Engineer: The target is the bacterial hydrogenase assembly chaperone HypC: MCLAIPSKIIEIQGTLAKVSVDGVIRETSLALIDDAQIGDYVIVHAGFAISKLDEFAARQTLEDMRQILAADDARHLSSHTDA

The starting antibody Fv, with heavy (HC) and light (LC) chains each numbered sequentially, is: VH: QVQLQESGPGLVKPSETLSLTCTVSGGSMSSSNDYWGWIRQPPGKGLEWIGSIGVSGYTLYNPSLKSRVTISVDTSKNQFSLKMNSMTAADTAVYYCARGRLYPLGPGIYDLGPFIDYWGQGTLVTVSS VL: QSALTQPPSVSGAPGQRVAISCTGSSANIGAGKRVHWYQQLPRTAPKLLIYGNDKRASGVPDRFSGSQSGTSASLVITGLQPEDEADYFCQSFDVRLDAGVFGTGTKVTVL

Predicted complex (target, then binder):
Amino acid sequence: MCLAIPSKIIEIQGTLAKVSVDGVIRETSLALIDDAQIGDYVIVHAGFAISKLDEFAARQTLEDMRQILAADDARHLSSHTDA
Amino acid sequence: QVQLQESGPGLVKPSETLSLTCTVSGGSMSSSNDYWGWIRQPPGKGLEWIGSIGVSGYTLYNPSLKSRVTISVDTSKNQFSLKMNSMTAADTAVYYCARGRLYPLGPGIYDLGPFIDYWGQGTLVTVSS
Amino acid sequence: QSALTQPPSVSGAPGQRVAISCTGSSANIGAGKRVHWYQQLPRTAPKLLIYGNDKRASGVPDRFSGSQSGTSASLVITGLQPEDEADYFCQSFDVRLDAGVFGTGTKVTVL
């Protein structure tokens, strides 16, 4: 999957973290970013957090993505949009 | 076998702060998949989730109680606590501490809705003049 | 605070089948959040009965089963026995509230 989905950090132990999207928790590495805190939103790719977003931007991004995916599902917009 | 024991006062005056501690024995509070929670039950009524805390300090609170509740953890003492401000008669209840465990959905993937596999015995807290 | 809706009571004779519904919403059960069930015998703490919609906790007889469909879940007790007389609570997680939620509770009476 190539679509980057903002995820909330809910736990940190060293460079390992748990992140949450809609109550689904995924283990993630923080090795590629600095100064991550519980409550931060991050973009996850291939099991790594690669950037941080502020909370407002993350919530807006999630809402925009849900609207786009719902509108364009029949047109396969969700496929192969890699960074 | 993990055991949970609530401790604290059984009687609290209106407007004062309730402070309860849960002591964990027979196990440790080191797992990142465990959430330590508080639930209350008014006499003759149902269960109300108050909140929970993970080992790293991540907290979730019942929105209707959030403004007056603080949950904290002290892993060095194998304890976690509940502080609830501005108590009223409506807060009279049995208070339970609990261990919740994340439900696994796959490798490294969990549902954020712990099932409670251990409950304390409960402590009655009465709010009365 | 939102609660999951359960019938206040159900009853059955020994050996019969009873079912307890747990009705949620698109923000909890309907969002794919798992449902857990607890049994509370009189004057005791609750104990885990079913977790993850349909998994029995250790020591729970196979006459207890759970299921989930849509925005609802169900606990079924077959071969009802006198010791099954208790209060039963469902539980899930609400992603809109970011909070655990319990059902309203169901008293099972064995006739």

Analyst: All structures here, and all verdicts on binding, are computed rather than measured.

Engineer: In CDR-H3, HC L105 grazes target V24, while HC Y110 lies against target K18, I25 and E27, hydrogen-bonding to E27 and the I25 backbone. HC L105I with HC Y110H: good idea or bad idea?

Analyst: Neither, really. Predicted binding holds steady, so the parent sequence stays. HC I105 packs against V24, but HC H110 keeps only the backbone bond, and HC G108 loses its bond to target E27. Meanwhile HC Y58 and LC D98 engage target K8, the latter through a salt bridge. Gains and losses may cancel.

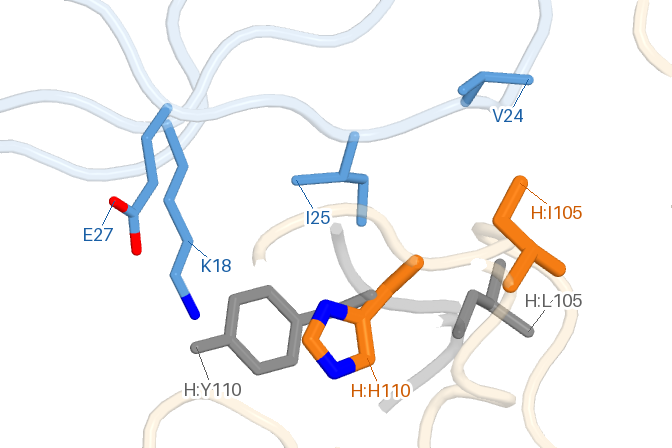
HC Y110H and L105I beside target K18, V24, I25 and E27, with old side chains gray, new ones orange and target residues blue. Only one of the repeated predictions is pictured each time, with dashes for its possible hydrogen bonds; only those that persist from model to model count as bonds in the text.

Engineer: HC S56, in CDR-H2, rests on target E11, and LC G32, in CDR-L1, has no steady contact. Does HC S56G with LC G32D sacrifice binding strength?

Analyst: No, predicted strength improves, and this becomes the parent sequence. HC G56 hydrogen-bonds to E11 through its backbone, while LC D32 makes no lasting contact. Glycine may let the loop approach the glutamate, but neither change is tested alone.

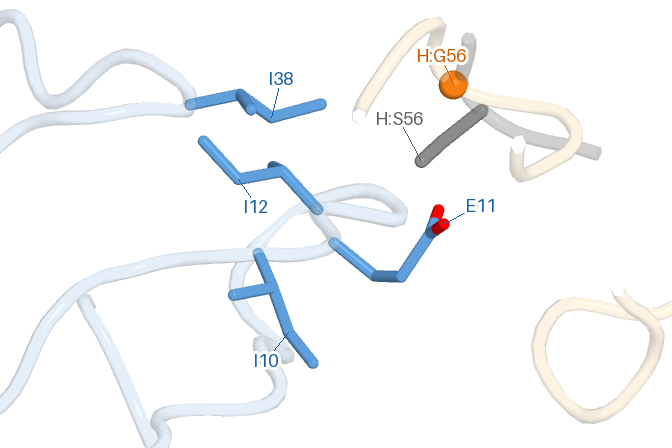
HC S56G with target I10, E11, I12 and I38.

Engineer: HC L102, in CDR-H3, packs against target K18 and I25. Describe the consequence of HC L102F.

Analyst: Decline, as predicted binding goes. The mutant has no reliable pose, so its contacts are unknown. A rigid ring may fit this spot less well than leucine.

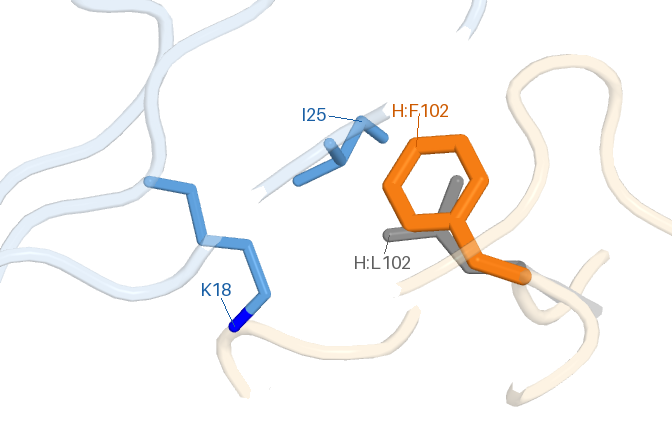
HC L102F with target K18 and I25.

Engineer: Take HC L102F again, at that K18 and I25 contact, and add HC G108E, where glycine bonds backbone to backbone with target E27. Helps, hurts, or neutral?

Analyst: Hurts, with a far larger predicted loss than HC L102F alone. No dependable pose emerges. The added glutamate may crowd the backbone pairing, and its charge could also repel E27.

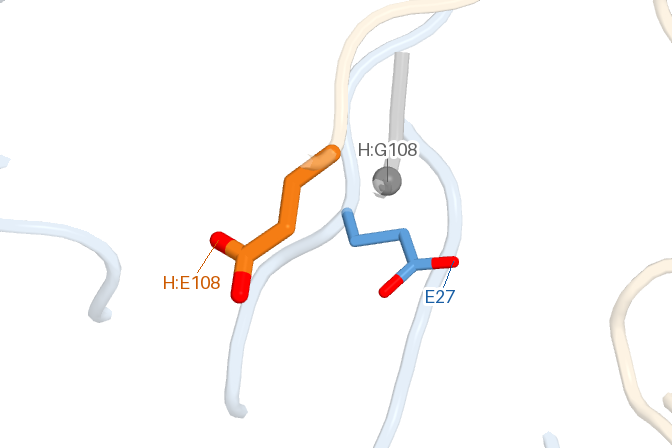
HC G108E with target E27.

Engineer: HC G54, in CDR-H2, has no steady target contact. Say we engineer in HC G54Y. Gain, loss, or no real change?

Analyst: A large predicted loss, and the complex cannot be placed confidently. A glycine without contacts may still occupy a space too tight for tyrosine.

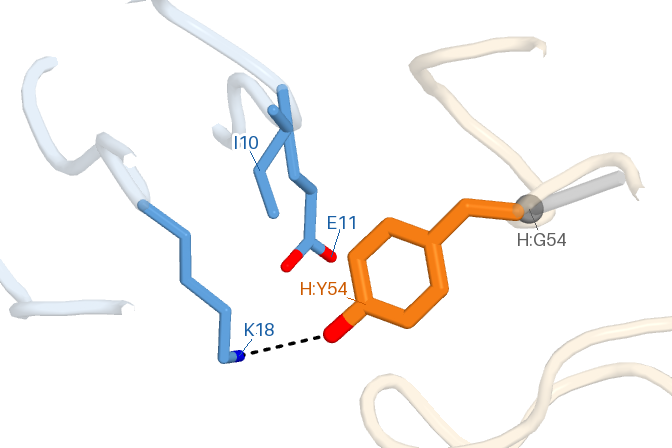
HC G54Y with target I10, E11 and K18.

Engineer: HC Y58, in CDR-H2, lies against target K8, I10 and I38, and HC L102 against K18 and I25. Does HC Y58A with HC L102Y give the target a stronger partner than the parent sequence?

Analyst: No, an equivalent one by prediction, so neither change is kept. HC A58 touches target E11 instead, and HC Y102 retains I25. HC N33 and Y110 let go of target K18, and HC S32 leaves E11 but bonds to K18 through its backbone. HC L105 picks up target V24, and LC K33 the G23 backbone. This rearrangement may make up for the missing ring.

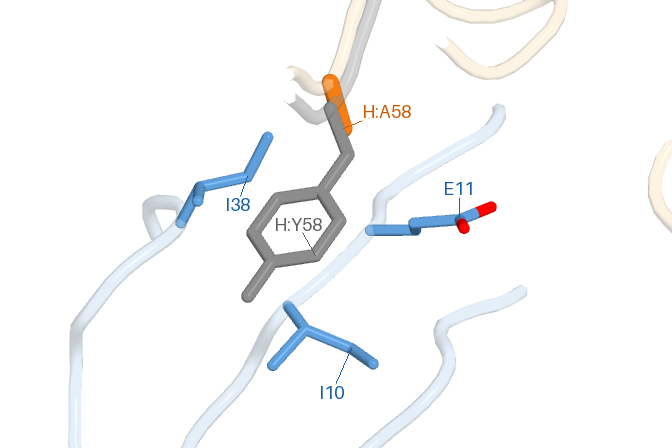
HC Y58A with target I10, E11 and I38, the old binder laid onto the new pose.

Engineer: HC N33, in CDR-H1, hydrogen-bonds to target K18, and LC K33, in CDR-L1, to the backbone of target D22. HC N33H with LC K33S: good idea or bad?

Analyst: Bad idea; predicted binding drops sharply, leaving no trustworthy pose. Histidine may sit awkwardly against K18, and serine may be too short to reach D22. Either change or both could be responsible.

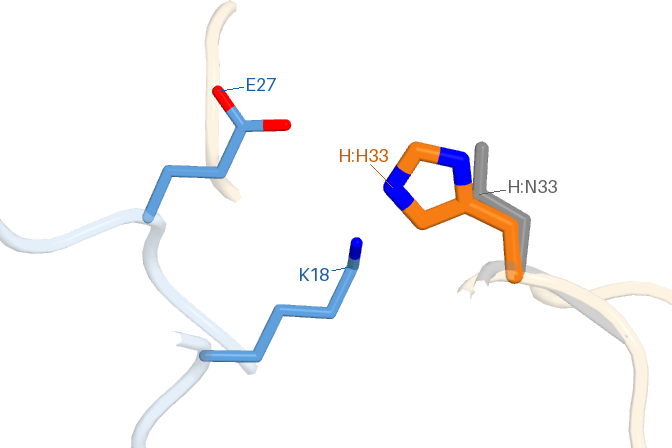
HC N33H with target K18 and E27, the mutant laid onto the earlier design's pose.

Engineer: Back to HC G108 and its backbone bond with target E27. Does HC G108Y sacrifice binding strength?

Analyst: Yes, predicted strength is sacrificed, and the pose is uncertain. Tyrosine is uncharged, so repulsion cannot be the whole story at this position. Both replacements suggest the loop needs glycine's small size or backbone freedom.

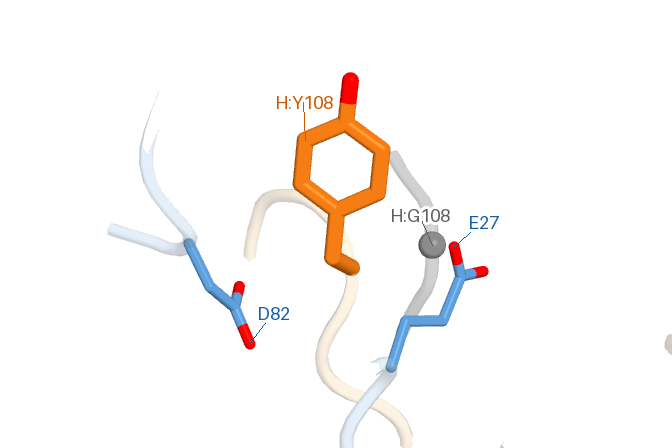
HC G108Y with target E27 and D82.

Engineer: HC S32, in CDR-H1, touches target E11 and hydrogen-bonds to K18. A verdict on HC S32H?

Analyst: Improvement, according to the prediction, and it joins the parent sequence. HC H32 gives up the K18 bond but both packs against and hydrogen-bonds to target E11 and Q13. The imidazole ring probably suits this polar strand because it reaches farther than serine and offers both a flat face and bonding nitrogens.

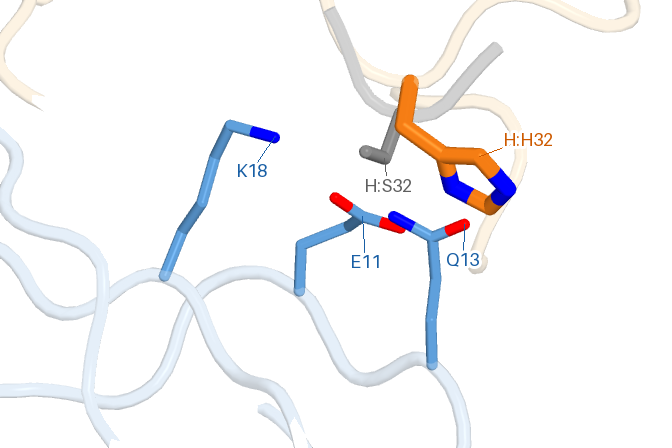
HC S32H with target E11, Q13 and K18.

Engineer: Neither HC G54 nor LC L97, in CDR-L3, touches the target steadily. Rate HC G54S with LC L97H: helps, hurts, or neutral?

Analyst: It is predicted to help, and both changes carry forward. HC S54 hydrogen-bonds to target E11, LC H97 has no steady contact, and HC Y58 slips off target I38. Serine plausibly fits where tyrosine does not, though the credit cannot be divided between the changes.

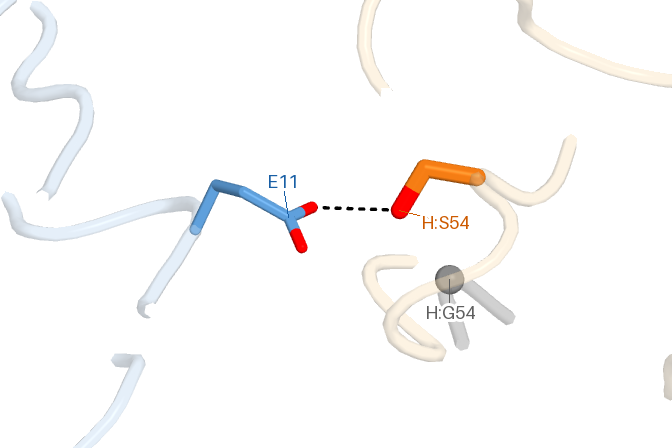
HC G54S with target E11.

Engineer: LC V95, in CDR-L3, packs against target D22. Say we put in LC V95I. Gain, loss, or no real change?

Analyst: No real change is predicted, so valine stays. Isoleucine makes the same contact, and its extra carbon probably finds little to bury beside a charged loop residue.

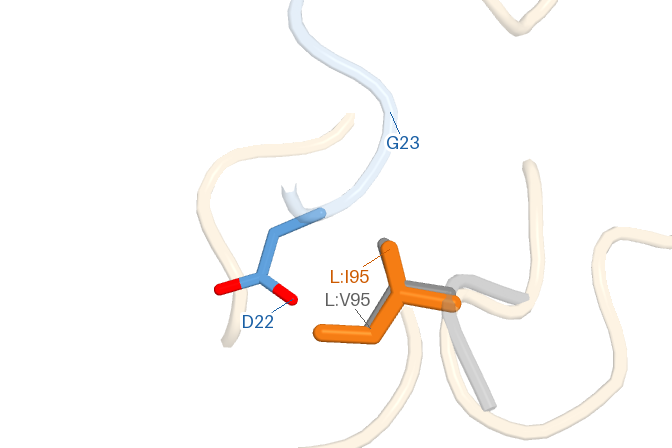
LC V95I with target D22 and G23.

Engineer: HC L102 now packs against target I25. Does HC L102Y on its own make a stronger partner than the parent sequence?

Analyst: No, a weaker one is predicted. Tyrosine still touches I25 and HC Y58 regains target I38, but LC K33 loses its bond to the target G23 backbone. As with phenylalanine, the ring may disturb the fit. Its earlier tolerance came in a different parent sequence, alongside HC Y58A, which may have let the binder shift.

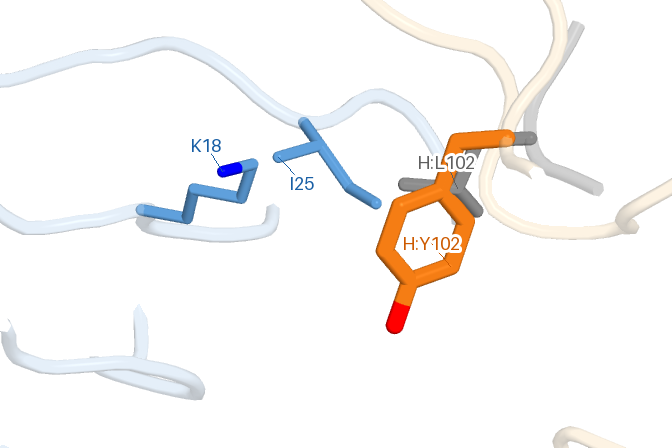
HC L102Y with target K18 and I25.

Engineer: HC N33 hydrogen-bonds to target K18. Is HC N33D a good idea or a bad one?

Analyst: Neither; modelled binding holds steady, and asparagine stays. Aspartate forms a salt bridge with K18 and HC Y58 picks up target I38, but HC I109 and Y110 lose their packing on target R26 and E27, respectively. Those losses, or the cost of stripping water from a charge, may offset the bridge.

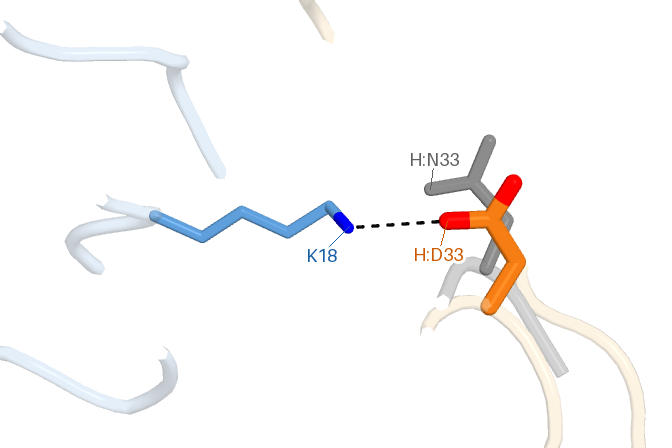
HC N33D with target K18.

Engineer: HC S54 hydrogen-bonds to target E11. Does HC S54K sacrifice binding strength?

Analyst: Yes, the predicted loss is large, with no credible pose. Although lysine complements the charge of E11, it fares as poorly as tyrosine, suggesting that size matters most here.

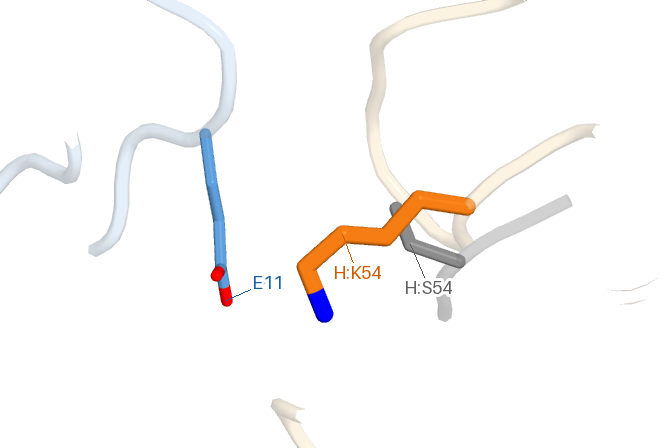
HC S54K with target E11.

Engineer: HC P114, in CDR-H3, has no steady target contact. Describe HC P114V.

Analyst: Improvement, as modelled, and the change is kept. Valine makes no steady contact either, so the contacts do not explain it. Removing proline's constraint might help the loop settle.

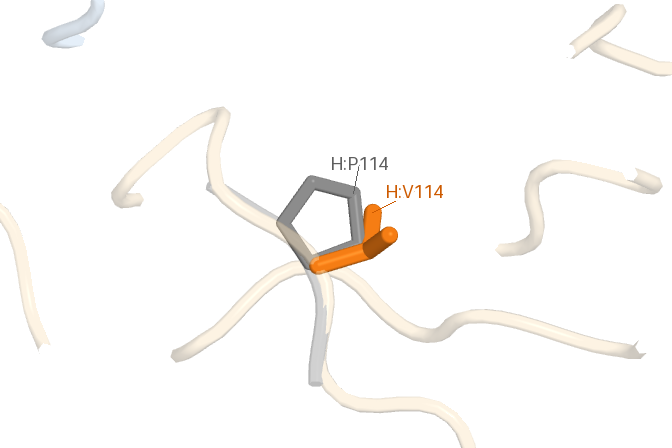
HC P114V, with no target residue close enough to be drawn.

Engineer: Which design comes out best overall?

Analyst: The one carrying HC S32H, G54S, S56G and P114V with LC G32D and L97H. It is predicted to bind far better than the start, with moderate confidence in its interface. Its sequence is: VH: QVQLQESGPGLVKPSETLSLTCTVSGGSMSSHNDYWGWIRQPPGKGLEWIGSISVGGYTLYNPSLKSRVTISVDTSKNQFSLKMNSMTAADTAVYYCARGRLYPLGPGIYDLGVFIDYWGQGTLVTVSS VL: QSALTQPPSVSGAPGQRVAISCTGSSANIGADKRVHWYQQLPRTAPKLLIYGNDKRASGVPDRFSGSQSGTSASLVITGLQPEDEADYFCQSFDVRHDAGVFGTGTKVTVL

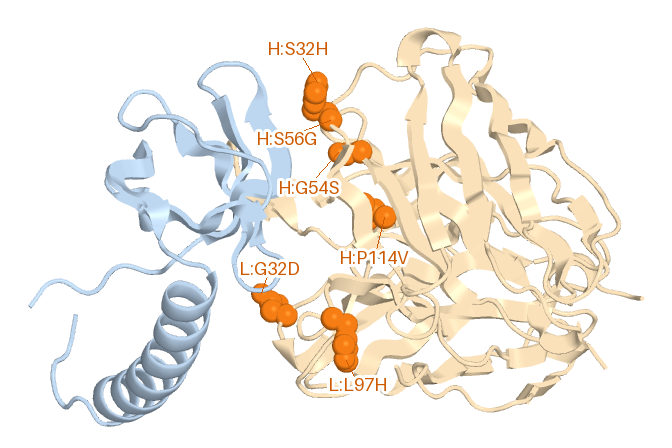
The whole final complex, with the target pale blue, the binder pale orange and side chains that differ from the start as orange spheres.

Engineer: So what does this target want from a binder?

Analyst: The predictions favor a CDR-H3 that runs along the target from G23 to E27, with HC G108, Y110 and L112 bonding backbone to backbone with E27, I25 and G23. Glycine is preferred at HC 108. HC L102, Y110 and L112 cover target I25 with nonpolar surface, HC I109 rests on R26, and the tyrosine also hydrogen-bonds to E27.

Around that core, they favor histidine at HC 32 for target E11 and Q13, and asparagine or aspartate at HC 33 for K18. Small residues suit HC 54 and 56, although their bonds to E11 are not evident in the final model. HC Y58 covers target I10 and I38 but may be replaceable. At the target's D22 and G23 loop, LC K33 bonds to the backbone, and valine or isoleucine serves at LC 95. Valine beats proline at HC 114.

They argue against large side chains at HC 54 and 108, aromatic rings at HC 102, and combining HC N33H with LC K33S. Fit appears to count for more here than simply placing an opposite charge near the target.